User: The target is an archaeal addiction module toxin of the RelE/StbE family: MSRPLDSVRREYASTTEFERQFKKLTKKDRALRDRLLRKINQILSDPEIGEPKSHALRHIRGSHVDPYVIVYVFNGNTITFIYVDHHDATYKKAPYILAKYRL

The starting binder is a nanobody: DVQLVESGGGLVQAGGSLRLSCAASGFSLVLSEVYWGRQAPGKGREWVSGISGPGGDTAYAKSVKGRFTISRDNAKNTLYLQMNNLKPEDTALYYCARYDVLLRSFAYWGQGTQVTVSS

Computed backbone of the complex, before any changes:
């Protein structure tokens, strides 16, 4: 049975780590929440806007919302939001999250 | 842990209105694809309405379009269904559900809240 939104857009998911971090960062900062949501919507509309990383992390794309970066993977039809934090923290954590979800 | 708890159902006369609530915990509603569904006695389940995560795009079944409005309060992590101009055929158990793209399934849903519309 198809869901009502099935025909509207490409599929997306978020990891538990991304959701937890999004909630933490935005809990007391409504302006940051709006900026992050705008960037997430841009990624959903055009997932190639994020800059691909080196060959070792080439499946990962990053898109900046100063001072943070959103990292996600895009495999043609599905966008998976992996993590959001400051640049170094995000790229340090991302490989472990990818391994956890076999992405 | 993911939990969805519906409330706001009841008995209402035809032409009346009700507002259903779905309190979500364990995930961010604004990042999720979530739905209201219903099941009338002796009938199959049907999807009523859905709202996308960050974009807030909505969809409605033809039978409720123009009468029902899905919305959410992201600060309270709560999903709503405003039901106006209710008809006896709207009588059903109403439930909310979260689609999990990684599982490609509705692995999470609530127990439901009963709506009964009398003539």
């Amino acid at each position: 049975m198809s869901r009502p939104l099935d025909s509207v857009r490409r599929e997306y998911a978020s990891t538990t780590e991304f959701e937890r971090q999004f909630k933490k960062l935005t809990k007391k900062d409504r302006a940051l929440r709006d900026r992050l949501l705008r960037k997430i919507n841009q990624i959903l509309s055009d997932p190639e806007i994020g800059e691909p990383k080196s060959h070792a992390l080439r499946h990962i794309r990053g898109s900046h919302v100063d001072p943070y970066v959103i990292v996600y993977v895009f495999n043609g039809n599905t966008i998976t939001f992996i993590y959001v934090d400051h640049h170094d923290a995000t790229y340090k954590k991302a490989p472990y999250i990818l391994a956890k979800y076999r992405l | 842990d993911v939990q969805l708890v519906e409330s706001g159902g009841g008995l209402v006369q035809a032409g009346g209105s009700l507002r259903l609530s779905c309190a979500a915990s364990g995930f961010s509603l604004v990042l999720s694809e979530v739905y209201w569904g219903r099941q009338a006695p002796g009938k199959g389940r049907e999807w009523v309405s859905g709202i996308s995560g960050p974009g807030g795009d909505t969809a409605y079944a033809k039978s409720v379009k123009g009468r029902f409005t899905i919305s959410r309060d992201n600060a309270k992590n709560t999903l709503y269904l405003q039901m106006n101009n209710l008809k006896p055929e709207d009588t059903a158990l109403y439930y909310c559900a979260r689609y999990d793209v990684l599982l490609r399934s509705f692995a999470y849903w609530g127990q439901g809240t009963q709506v009964t519309v009398s003539s």

How does it sit on the target?

Model: Every structure and binding outcome here is predicted rather than measured. Numbering runs sequentially along each chain, not by an antibody scheme.

In the binder's CDR1, V30 and L31 lie against target F22, while E33 forms a salt bridge with target R3. In CDR2, P54 nestles among target Y12, I40, N41 and L44, and D57 pairs with target R9. CDR3 covers the target strand from E11 to A13 and reaches target R3 and Y101. This design is the first parent sequence, to be replaced whenever a candidate improves on it.

User: Does the F106Y candidate bind less well than the parent sequence?

Model: No, it is predicted to bind about as well, so the parent stays. Binder F106 rests on target R3, whereas tyrosine touches target M1 and hydrogen-bonds to the S2 backbone. Binder Y99 loses its hydrogen bond to target R3, so gains and losses may cancel.

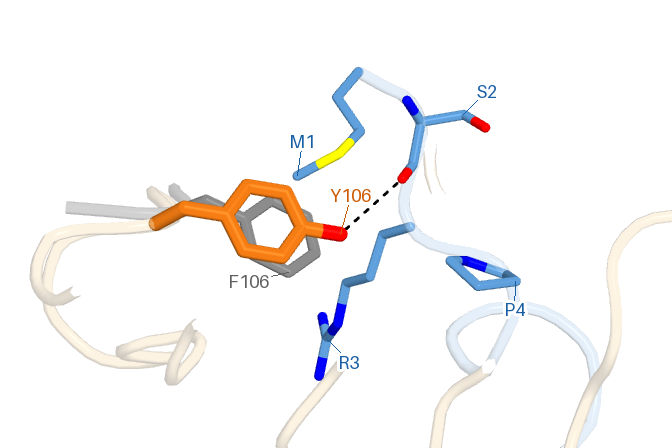
F106Y beside target M1, S2, R3 and P4, with the old side chain gray, the new one orange and target residues blue. Throughout, dashed lines are the polar contacts of just the one model drawn; the discussion ignores those that don't recur across predictions.

User: Imagine the parent with only L31Y/D57Q. How would its affinity compare?

Model: Predicted affinity is lower. In the parent, L31 contacts target F18, E19 and F22, and D57 pairs with target R9. The candidate cannot be placed reliably, so crowding and a lost charge pair are only possible explanations.

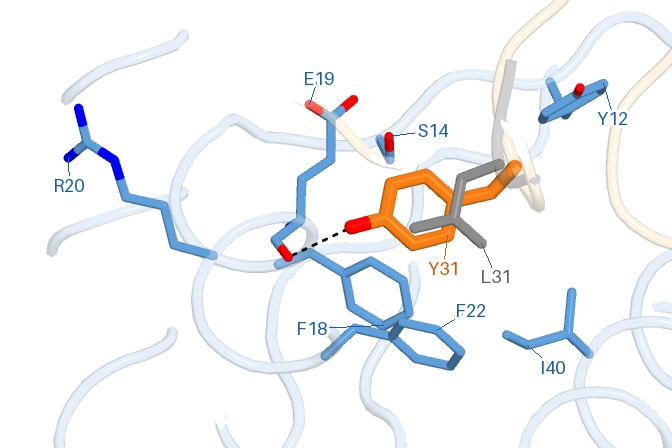
L31Y near target F18, E19 and F22.

User: Where does G55E/F106Q stand relative to the parent?

Model: Behind it, in the predictions. The parent's G55 backbone hydrogen-bonds to target N41, and its F106 lies on target R3. The new side chains' positions are uncertain, and neither mutation can be blamed alone.

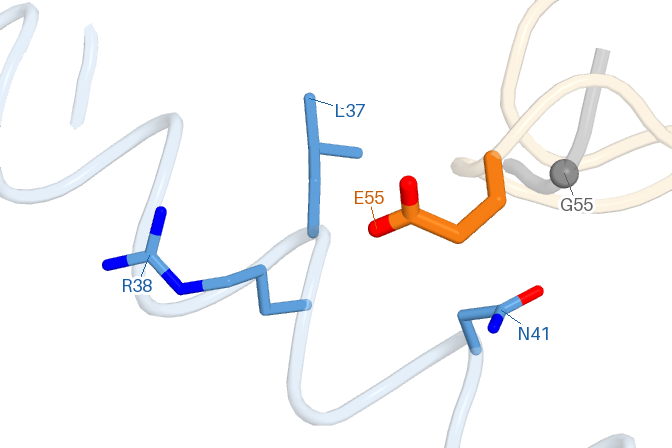
G55E near target L37, R38 and N41.

User: Would G55S/Y99S likely compromise the binder's hold?

Model: Yes, a weaker hold is expected. Binder G55 is again replaced beside target N41, along with binder Y99, which packs against and hydrogen-bonds to target R3. Serine may be too short to do the same, but there is no dependable structure to check.

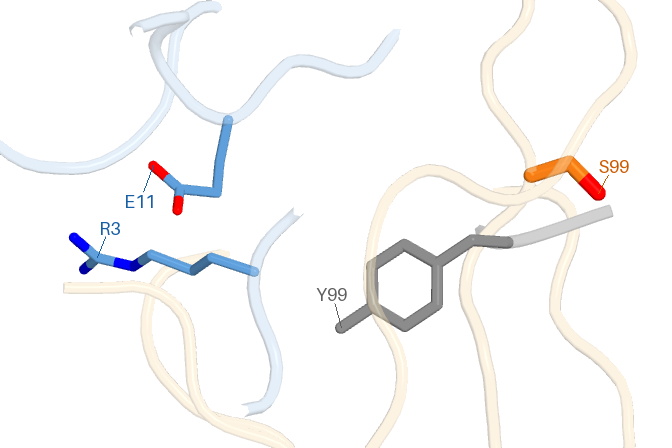
Y99S with target R3 and E11.

User: Does P54M/F106N bind less well than the parent?

Model: Yes, it is predicted to bind less well. The binder gives up the proline lodged by target Y12, I40 and L44 and the ring against target R3. Where their replacements settle is unresolved.

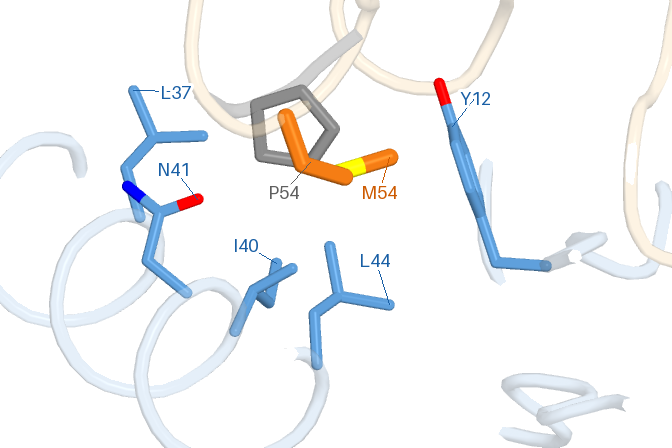
P54M, laid onto the earlier design's pose, among target Y12, L37, I40, N41 and L44.

User: Suppose the only difference is G50Y/S52Y. How does affinity compare?

Model: Computed affinity is higher, and this becomes the parent sequence. Binder G50 only grazes target L5, whereas Y50 rests against target P4. Binder S52 hydrogen-bonds to target R9, whereas Y52 spreads across target R9, R10 and Y12 and hydrogen-bonds to the R10 backbone. The rings plausibly fill space that the small residues leave empty.

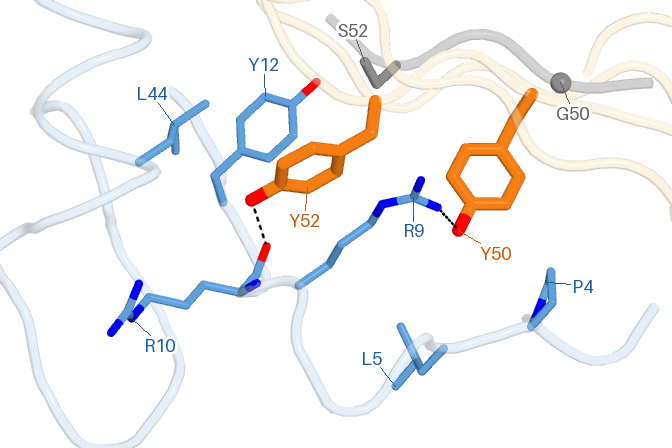
G50Y/S52Y with target P4, L5, R9, R10, Y12 and L44.

User: Where does Y52L stand against this parent?

Model: It is predicted to fall behind. Leucine lacks the flat ring lying along target R9 and Y12 and the hydroxyl available for hydrogen bonding. That suggests hydrophobicity alone is insufficient here, though the candidate's placement is uncertain.

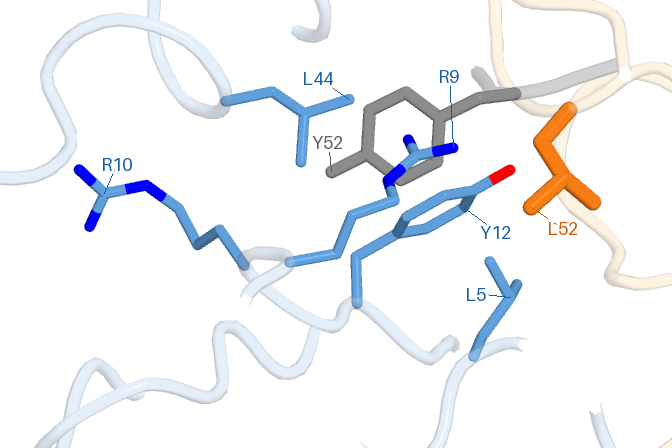
Y52L near target R9, R10 and Y12.

User: Is Y52E/D57Y likely to loosen the hold?

Model: Yes, the predicted hold is far weaker. Binder Y52 and D57 both lean on target R9 in the parent. Glutamate could in principle pair with that arginine, but no trustworthy arrangement emerges. Losing the ring at binder position 52 probably contributes.

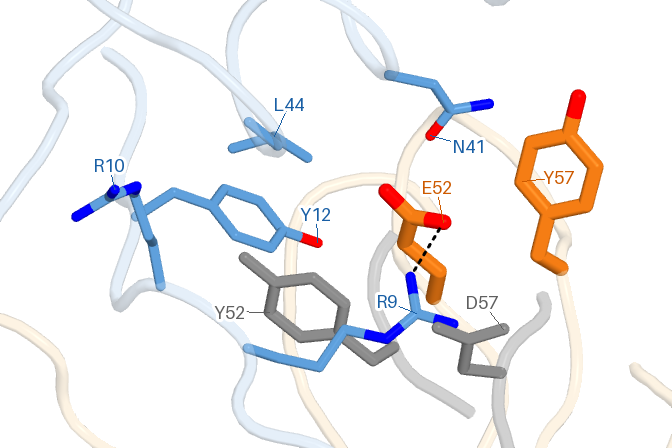
Y52E/D57Y near target R9, R10, Y12 and N41.

User: Does S28I/Y99Q bind less well than the parent?

Model: Yes, far less well in the predictions. The parent's S28 makes a backbone hydrogen bond to target E19, and its Y99 contacts target R3. The candidate's geometry is too uncertain to explain the drop.

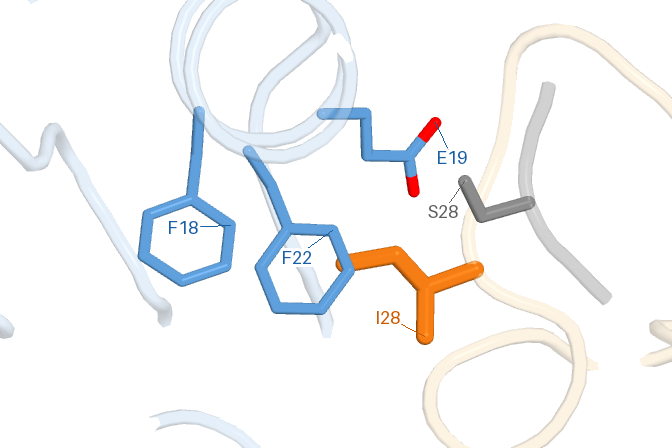
S28I beside target F18, E19 and F22.

User: Picture the parent with just Y52S/F106L. What happens to affinity?

Model: It is expected to fall. The binder loses one aromatic ring against target R9, R10 and Y12 and another against target M1 and R3. Reduced packing is a reasonable guess, without a reliable model of the new contacts.

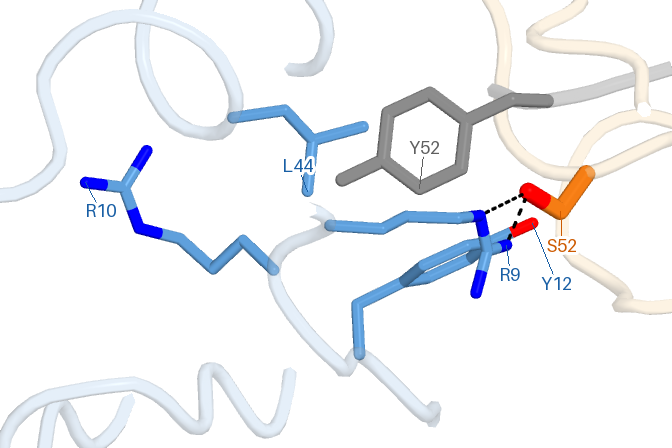
Y52S with target R9, R10, Y12 and L44.

User: Where does F106Y stand relative to the current parent?

Model: Far ahead in predicted binding, so it is carried forward. Binder F106 touches target M1 and R3, while Y106 lies against target E11. Binder L31 also gains a backbone hydrogen bond to target S14. The same mutation is neutral in the starting design, so its benefit appears to depend on G50Y/S52Y.

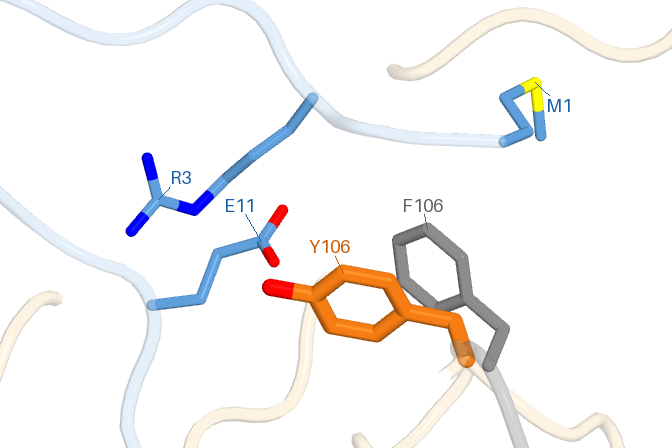
F106Y, with the old binder laid onto the new pose, near target M1, R3 and E11.

User: Would S28I/E33Q likely compromise the hold?

Model: Unlikely; the modelled hold tightens, making this the parent sequence. Binder I28 keeps the backbone hydrogen bond to target E19 and trades serine's additional hydrogen bond for packing. Binder Q33 stays against target Y12 but gives up E33's salt bridge to target R3 and backbone bond to target Y12, while binder S32 gains a backbone bond there. Neither mutation can be credited alone.

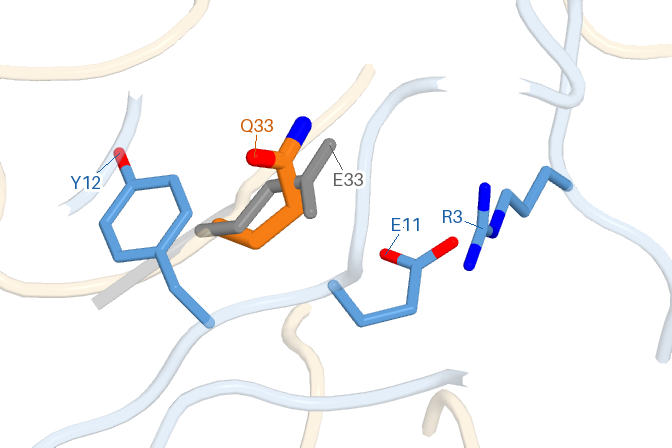
E33Q with target R3, E11 and Y12.

User: Does P54M alone bind less well than this parent?

Model: Yes, predicted binding is much weaker. Binder P54 sits on target L37 and I40, whereas methionine touches target L37 and N41. Neighbouring binder G55 loses its backbone hydrogen bond to target N41, suggesting that the rigid proline shapes the loop against this helix.

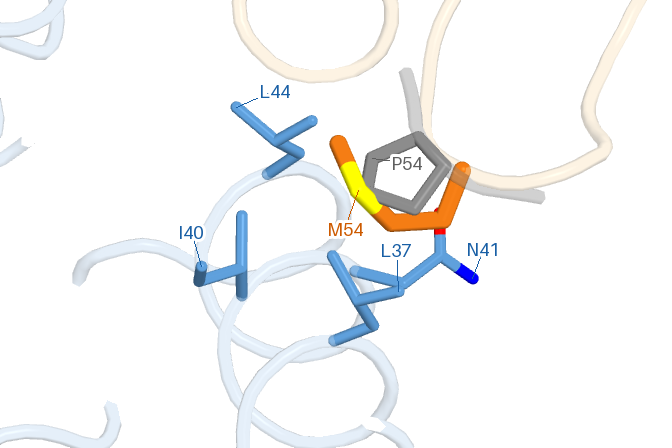
P54M beside target L37, I40, N41 and L44.

User: Imagine changing only Q33R/D57E. How would affinity compare?

Model: Predicted affinity is lower. Binder E57 preserves the salt bridge to target R9. Binder R33 exchanges packing on target Y12 for a salt bridge with target E11, but approaches the like-charged target R3. Binder Y99 and Y106 also lose interactions with target E11, so repulsion and competition may outweigh the new pairing.

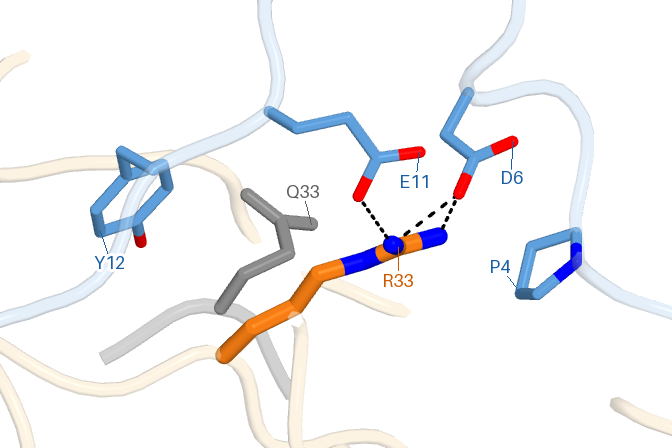
Q33R near target P4, D6, E11 and Y12.

User: Where does R104K place against the parent?

Model: About level in predicted binding, so the parent stays. Binder R104 hydrogen-bonds to the backbone of target Y101 and R102. Lysine keeps only the first bond and sits near the positive charge of target R102, apparently at little cost.

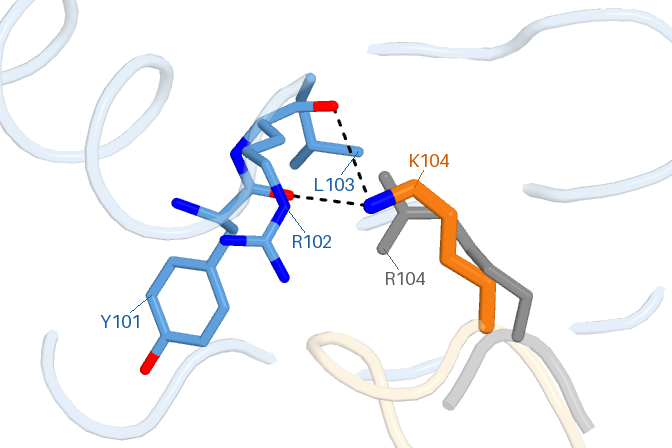
R104K with target Y101, R102 and L103.

User: Would Y50G/Y52S be likely to weaken the hold?

Model: Yes, the predicted loss is large. Binder Y50 covers target P4 and L5, and binder Y52 covers target R9, Y12 and L44. Their small replacements scarcely reach the target. The binder shifts, and its L31 loses contact with target S14 and F22, suggesting that the tyrosine pair anchors the wider interface.

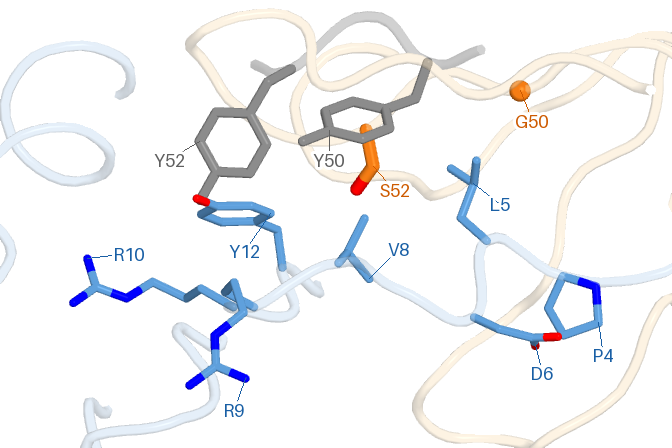
Y50G/Y52S near target P4, L5, R9, R10 and Y12.

User: Which design is best overall?

Model: The one carrying S28I/E33Q/G50Y/S52Y/F106Y, which has a confidently modelled interface and is predicted to bind far better than the start: DVQLVESGGGLVQAGGSLRLSCAASGFILVLSQVYWGRQAPGKGREWVSYIYGPGGDTAYAKSVKGRFTISRDNAKNTLYLQMNNLKPEDTALYYCARYDVLLRSYAYWGQGTQVTVSS

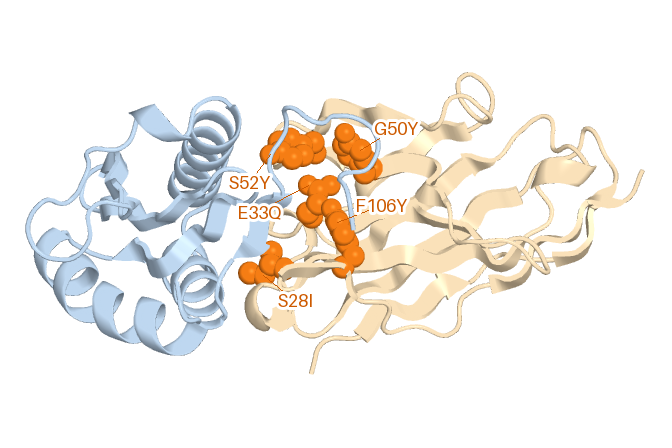
The final complex, with the target pale blue, the binder pale orange and side chains that differ from the start as orange spheres.

User: What does this target want from a binder?

Model: The predictions favor tyrosines at binder positions 50 and 52, covering target P4, L5, R9 and Y12, and, with those present, another at 106 against target E11. They favor binder P54 against the target helix at L37 and I40, with binder G55 hydrogen-bonding to target N41.

Around these, the best design places L31 on target F18 and F22, an acidic D57 by target R9, and Y99, V101 and L102 over target E11, A13 and Y101, though none is tested alone. Binder I28 and Q33 are favored together, and position 104 accepts arginine or lysine.

The predictions argue against replacing binder Y52 with leucine, shrinking both CDR2 tyrosines, or putting methionine at 54. Candidates altering binder L31, G55, D57 or Y99, or placing arginine at 33, also fare worse, but always with a second mutation, so those cautions are less certain.